The target is the large ribosomal RNA subunit accumulation protein YceD from Oxalobacteraceae.

Target sequence: MDAVLDDPGEFCRKNQQREGRVKVADLERLSVVCASKSGELQWAVTGRISPSGHSQLDLTVKGRIDLICQRCLEAFSFDLDSRAAIILAGSEEAADEIEDALDDDDPTEVIVGGEKIDILVLVEDEVLLTIPLSPRHDICPDTSRLVFGEKRESPFAVLKNLKTDGNKKN

Starting antibody Fv, with heavy (HC) and light (LC) chains each numbered sequentially: VH: DVKLQESGGGSVKLGGSLKLSCVVSGFIGSITLDSWVRQTPEKRLELVAVIQKKGGQTYYPDNVKGRFTISRDNAENTLYLQMSSLKSEDTALYYCARQELPLNLEIYWGQGTSVTVSS VL: DIQLTQSPASLAVSLGQRATISCRASQSVNRNDYSFLHWYQHKPGQPPKLLIKYASTLESGVPARFSGSGSGTDFTLNIHPVEEEDTATYYCQHLFLYFSTFGGGTKLEIK

Folding the sequences together gives this model.
């Protein structure tokens, strides 16, 4: 009940707010990629009408999840404090037009809204999108060795292992 | 329903440049990751470039880094791959691909555009 | 940094016989109850087509003559009986979150 918006349009028009908590274990998709099902996420959502006249949800998600390091395959804790602006479109055509009008670097998300919105689906989506492309420790557990030098700057440092000239080995 | 169509492939001399385009139609609704993947004449599939829609971060494998640039134009719903300083090993069939959320195995592929680098 | 090694690099099989393609990962691709190892078919002029997901689950619309097995580091794609339309290059793939590593491919020909 508290995690389902039965009338998202009214929620936005009346500037309503909701908040809650959810265990990682209760988020099926997120649980598959996490190192453990431990942990709990705090979420909050506020409805409003955007300056361009669209229904919009402002979502925040905070917490800590356990991820698998893609360098050493051991678990590490990942802190998240994520915010999303989500415009609700009435159709795929409308969503396309809204997305086309956004600046290329605008992080605002557009979804096709139904009669009801499950906030936990939005929470799970936001967490999944916030996970680095290839998560890694700053320093892996065998601390006598240097971590490969590009880890801290970008999840893309782990992607160096994708070989391009006809060889995916490295 | 998402459709991708590449264009801009062709023959080019060593050291030359070429810009590939991928027009995307249809809407996924989630933040996406777009990529270019190539199939070499030896039939190997290789990731060439990645751009994450949220945050705009890019990735390039070492052998194309500095030579290739991936970019997006949201207004035209088009993904680009700018290739320069082309080498013979860049000869391949180039696909664009779009992926929705993590673990969603529905990857939307284009039909591919052929690039041939000759001396 | 997971590497996938496919064997054989090419395979010629008579119509109606069995084709067996192996994929070995440099490290286990198992997480929880899943093996993050998938199989693709690629024919010239077509986009790659997913056949098998999570080592053994047949993708919707794929003929039952395709099957996958294995876990951890060793995986097998079987095609039985082989049909003429199965001429293609087959790839194993490790996909975690967004990124994938492909095997070197196995070219299947019908003799």
């Amino acid at each position: 009940m508290d995690a389902v918006l039965d009338d998202p349009g009214e929620f936005c028009r009346k500037n309503q707010q909701r908040e809650g908590r959810v265990k990682v274990a209760d988020l099926e998709r997120l649980s598959v990629v996490c190192a453990s099902k431990s942990g709990e996420l705090q979420w909050a959502v506020t409805g409003r009408i955007s300056p361009s006249g669209h229904s919009q949800l402002d979502l925040t998600v905070k917490g800590r999840i356990d991820l698998i390091c893609q360098r050493c395959l051991e678990a590490f804790s990942f802190d998240l404090d994520s915010r999303a602006a989500i415009i609700l479109a009435g159709s795929e055509e409308a969503a396309d037009e809204i997305e086309d009008a956004l600046d290329d670097d605008d992080p605002t998300e557009v979804i096709v809204g139904g009669e009801k919105i499950d906030i936990l689906v939005l929470v799970e989506d936001e967490v999944l999108l916030t996970i680095p492309l290839s998560p890694r420790h700053d320093i892996c557990p065998d601390t006598s060795r240097l971590v490969f030098g590009e880890k801290r700057e970008s999840p893309f440092a782990v992607l160096k292992n994708l070989k391009t000239d006809g060889n995916k080995k490295n | 329903d998402v459709k991708l169509q590449e264009s801009g492939g062709g023959s080019v001399k060593l050291g030359g440049s070429l810009k590939l385009s991928c027009v995307v139609s249809g809407f996924i609704g989630s933040i996406t990751l777009d990529s270019w993947v190539r199939q070499t004449p030896e039939k190997r599939l290789e990731l060439v470039a990645v751009i994450q829609k949220k945050g705009g971060q890019t990735y390039y494998p070492d052998n194309v880094k500095g030579r290739f640039t991936i970019s997006r134009d949201n207004a035209e719903n088009t993904l680009y791959l700018q290739m320069s300083s082309l080498k013979s090993e860049d000869t391949a069939l180039y696909y664009c691909a779009r992926q929705e959320l993590p673990l969603n195995l529905e990857i939307y592929w284009g039909q591919g555009t052929s690039v041939t680098v000759s001396s | 940094d997971i590497q996938l090694t496919q064997s054989p690099a090419s395979l010629a099989v008579s119509l109606g016989q069995r084709a067996t393609i192996s994929c070995r990962a440099s490290q286990s691709v198992n997480r929880n109850d899943y093996s993050f190892l998938h199989w693709y078919q690629h024919k010239p002029g077509q986009p790659p087509k997913l056949l098998i997901k999570y080592a053994s689950t047949l993708e919707s619309g794929v003929p039952a003559r395709f099957s996958g097995s294995g876990s951890g580091t060793d995986f097998t794609l079987n095609i039985h009986p082989v049909e003429e339309e199965d001429t293609a290059t087959y790839y194993c793939q490790h996909l975690f979150l967004y990124f994938s590593t492909f095997g070197g491919g196995t070219k299947l020909e019908i003799k």

Nothing here is measured: every structure and every effect on binding is a computed prediction.

HC I31, in CDR-H1, packs against target L129. What does HC I31Q mean for binding?

Prediction: Enhanced binding, so this becomes the best design so far. Q31 keeps the L129 contact and also packs against and hydrogen-bonds to target E109. The pose shifts: HC S30 engages target E99 and V110, while HC F27 leaves V110 and V112, and HC L101 leaves D125. An amide probably suits this partly acidic spot, though the rearrangement may also contribute.

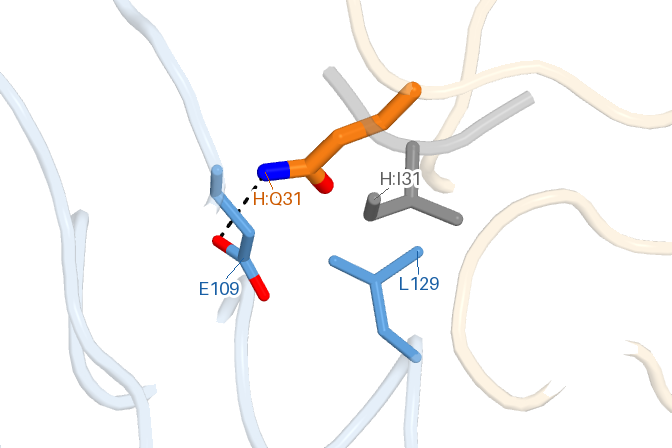
HC I31Q beside target E109 and L129, with the old side chain gray, the new one orange and target residues blue. In every panel, a dashed line is a polar contact in that particular model; the text follows the consensus of the predictions, so the two can differ.

LC R31, in CDR-L1, rests on target I68. Does LC R31N compromise binding relative to the best design so far?

Prediction: No, it roughly matches it, and R31 stays. Asparagine trades the I68 contact for a hydrogen bond to the target's V32 backbone, while HC K54 loses its salt bridge to E109. The gains and losses may cancel.

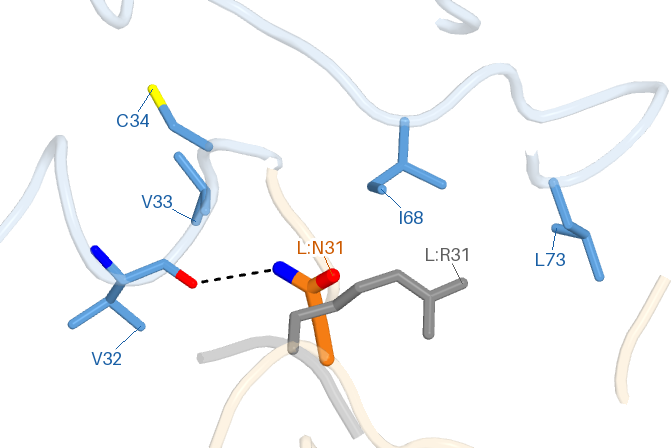
LC R31N with target V32, V33, C34, I68 and L73.

LC Y54, in CDR-L2, makes no lasting contact with the target. How does LC Y54F look for binding?

Prediction: Unremarkable, with binding about the same, so the mutation is not kept. The pose shifts, but phenylalanine finds no steady partner either. The missing hydroxyl apparently has little role at the interface.

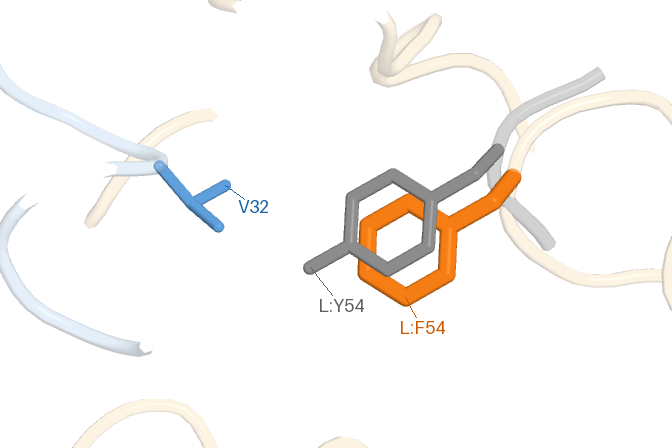
LC Y54F with target V32.

LC N32, in CDR-L1, hydrogen-bonds to the backbone of target S31. Does LC N32Y hurt binding?

Prediction: No, binding is essentially unchanged, and N32 remains. Tyrosine packs against target V32 and K37 instead. In the shifted pose, HC F27 regains V112, but HC K54 loses its E109 salt bridge and LC Q27 leaves L73. The new packing seems only to offset these losses.

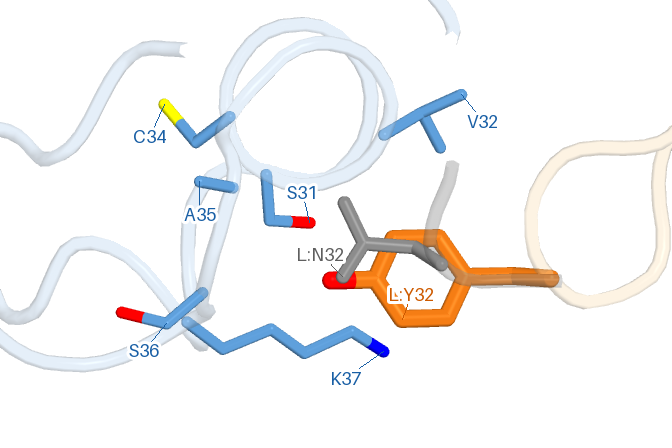
LC N32Y with target S31, V32, C34, A35, S36 and K37.

HC S30, in CDR-H1, packs against target E99 and V110, hydrogen-bonding to the E99 side chain and the V110 backbone. Does HC S30G strengthen, weaken or preserve binding?

Prediction: It preserves it, by this estimate, and is not carried forward. Glycine loses E99 but bonds to V110 backbone to backbone, and HC L101 recovers its contact with D125. The serine side chain therefore looks dispensable.

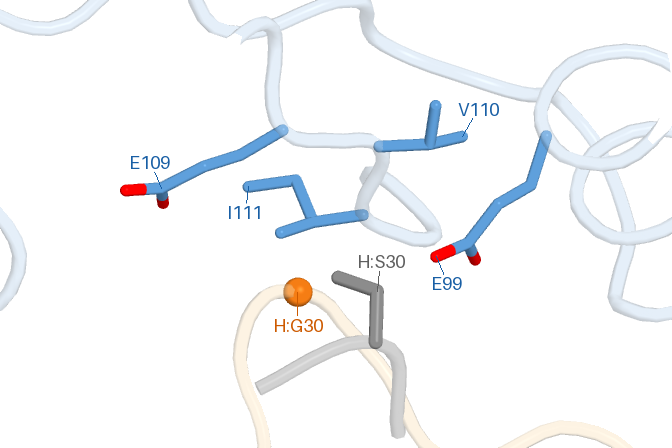
HC S30G with target E99, E109, V110 and I111.

HC K53, in CDR-H2, forms a salt bridge with target E99. Is binding better after HC K53E, or not?

Prediction: It is worse, so lysine stays. Glutamate puts a negative charge close to E99, the pose shifts, and HC S30 stops packing on V110. Turning attraction into repulsion is the likely cause.

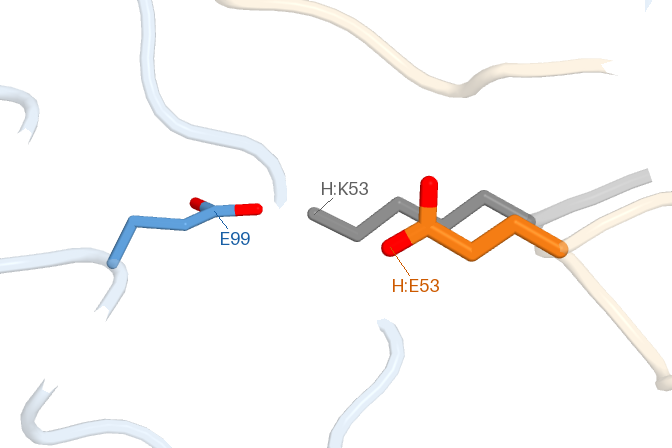
HC K53E with target E99.

LC F96, in CDR-L3, packs against target V33 and Q70. What is the consequence of LC F96L for binding?

Prediction: Essentially unaltered binding, and the mutation is set aside. Leucine still covers V33 but no longer reaches Q70, suggesting that neither the aromatic ring nor the Q70 contact is essential.

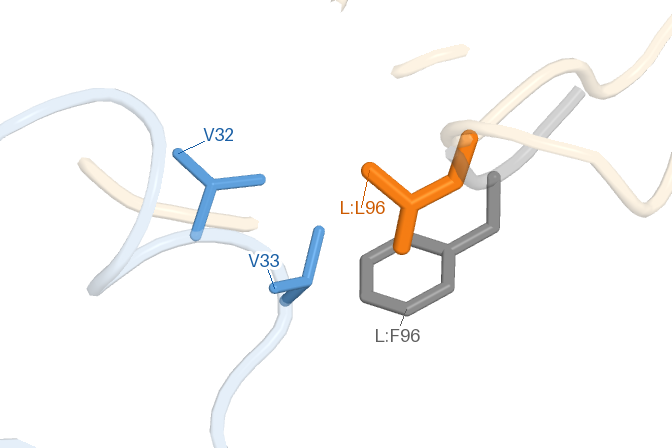
LC F96L with target V32 and V33, the old binder superimposed on the new pose.

With that same phenylalanine against target V33 and Q70, does LC F96I compromise binding?

Prediction: No, it is about level with the best design so far, which keeps F96. Isoleucine only grazes V33, while LC R31 gains a hydrogen bond to that residue's backbone. This may compensate, or the position may simply tolerate various hydrophobic shapes.

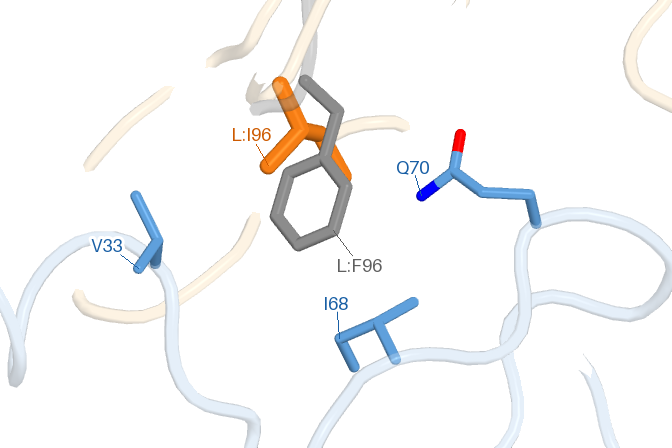
LC F96I with target V33, I68 and Q70.

HC F27, in CDR-H1, lies against E92 and D96 on an acidic target helix. How does HC F27Y look for binding?

Prediction: Much the same, so it is not adopted. Tyrosine packs against target E92 and V112, exchanging one neighbour for another. Its hydroxyl gains no steady hydrogen bond, which may be why it adds little.

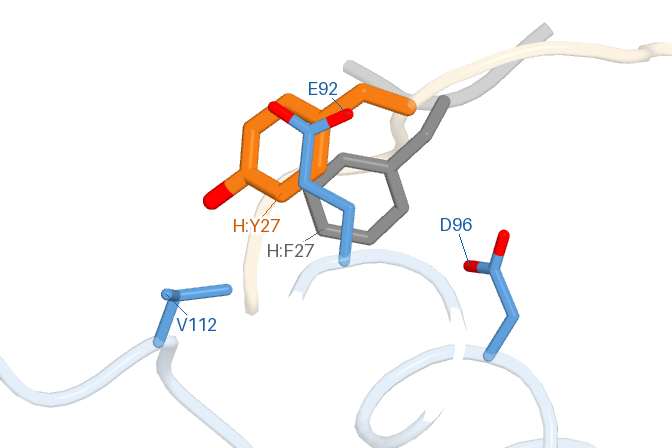
HC F27Y with target E92, D96 and V112.

HC S30 still hydrogen-bonds to target E99 and the V110 backbone. Does HC S30K hurt binding?

Prediction: No, binding hardly changes, and serine stays. Lysine merely brushes target V110, I111 and D125, forming no salt bridge, and HC Q57 loses its hydrogen bond to the L133 backbone. Positive charge alone seems insufficient here.

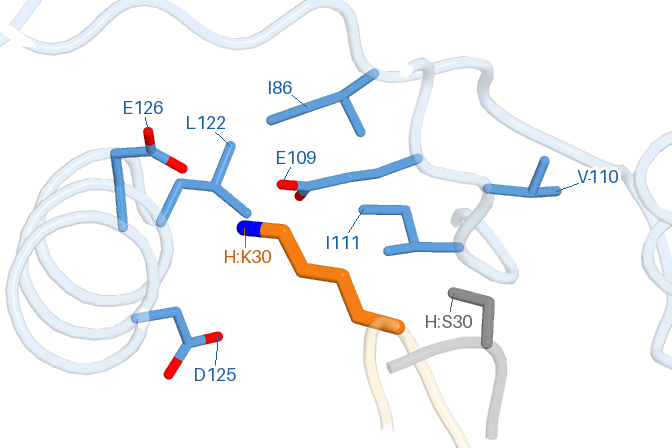
HC S30K with target I86, E109, V110, I111, L122, D125 and E126.

HC K53 pairs with target E99. Does HC K53D strengthen, weaken or preserve binding?

Prediction: It weakens it, by this estimate, and is dropped. The short aspartate has no stable target contact, and HC S30 loses its hydrogen bond to E99. Both acidic replacements remove the salt bridge and make this region more negative, which plausibly explains their shared outcome.

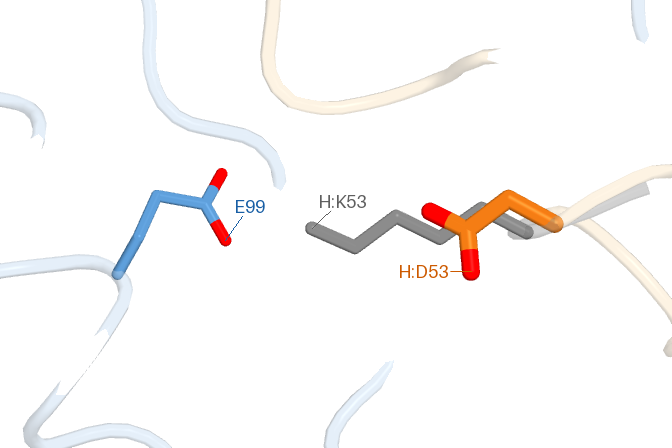
HC K53D with target E99.

The ring of HC F27 touches target E92 and D96. Is binding better after HC F27N, or not?

Prediction: Not better, just about unchanged, so F27 remains. Asparagine makes only glancing contact with D96. Since both tyrosine and a small polar residue are tolerated, this position probably contributes little.

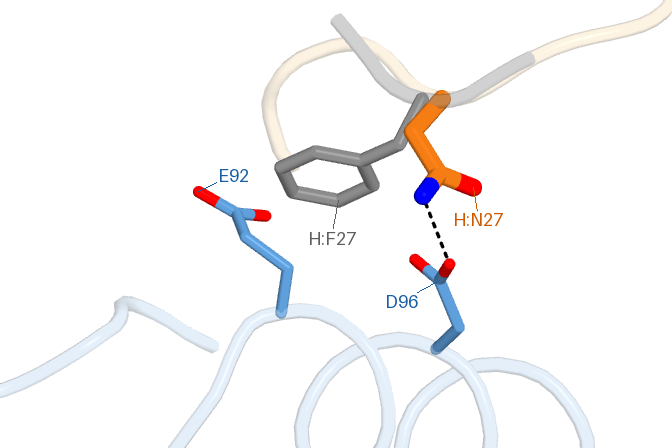
HC F27N with target E92 and D96.

HC S30 sits against target E99 and V110, with a hydrogen bond to each. What does HC S30R do to binding?

Prediction: Greatly enhanced binding, and the mutation joins HC I31Q in the best design so far. Arginine forms salt bridges with target E92, D96 and E99, hydrogen-bonds to the E92 backbone, and packs against A95 and E99. Packing on target E109 passes from HC Q31 to HC K54. Arginine's broad, flat guanidinium group can engage several acids at once, which likely explains why it helps where lysine does not.

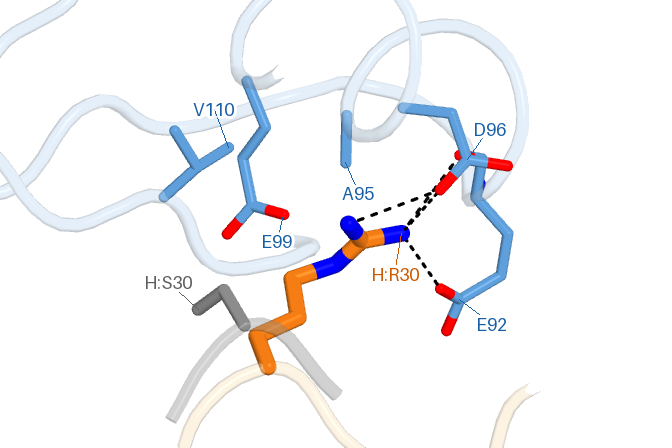
HC S30R with target E92, A95, D96, E99 and V110.

LC F99, in CDR-L3, now makes only marginal contact with target Q70. Does LC F99L compromise binding?

Prediction: No, it is an improvement, and it is kept. Leucine packs against target L133 and S134, and LC Y98 gains contact with I131, although LC L97 leaves V33. The smaller side chain probably lets CDR-L3 settle against this target loop.

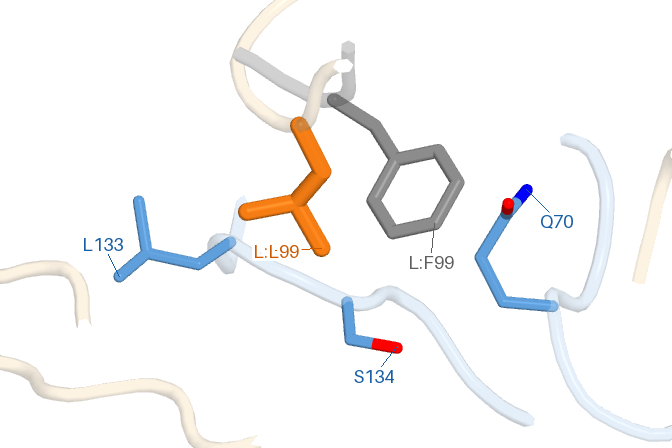
LC F99L with target Q70, L133 and S134.

The best design overall is HC I31Q + HC S30R + LC F99L. It is predicted to bind far better than the start, with a confidently modelled interface.

Final sequence: VH: DVKLQESGGGSVKLGGSLKLSCVVSGFIGRQTLDSWVRQTPEKRLELVAVIQKKGGQTYYPDNVKGRFTISRDNAENTLYLQMSSLKSEDTALYYCARQELPLNLEIYWGQGTSVTVSS VL: DIQLTQSPASLAVSLGQRATISCRASQSVNRNDYSFLHWYQHKPGQPPKLLIKYASTLESGVPARFSGSGSGTDFTLNIHPVEEEDTATYYCQHLFLYLSTFGGGTKLEIK

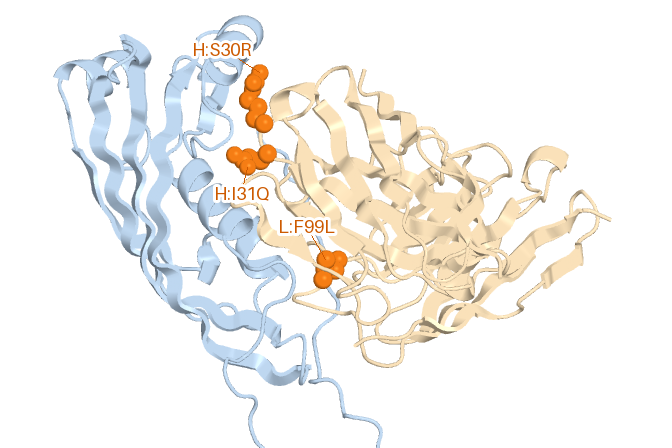
The whole final complex, with the target pale blue, the binder pale orange and side chains that differ from the start as orange spheres.

Against this target, the predictions favor well-placed positive charge alongside close hydrophobic packing. Arginine at HC 30 suits the acidic helix bearing E92, D96 and E99, while HC K54 pairs with target E109 and E126. Glutamine is preferred to isoleucine at HC 31, beside target L129, though its E109 hydrogen bond does not persist in the final model.

Nonpolar HC L101, P102 and L103 together cover target L128, L129 and V33, and the aromatic LC Y34 and F36 cover V32. Along the target loop from I131 to S134, the predictions favor leucine over phenylalanine at LC 99. It packs there alongside LC L97, LC Y98 and HC Y59, while HC Q57 supplies hydrogen bonds to the loop's backbone.

HC 27 and LC 31, 32, 54 and 96 tolerate the replacements tried without predicted gain. The predictions argue against acidic residues at HC 53, even though its lysine is not among the final contacts, and against treating lysine as a substitute for arginine at HC 30.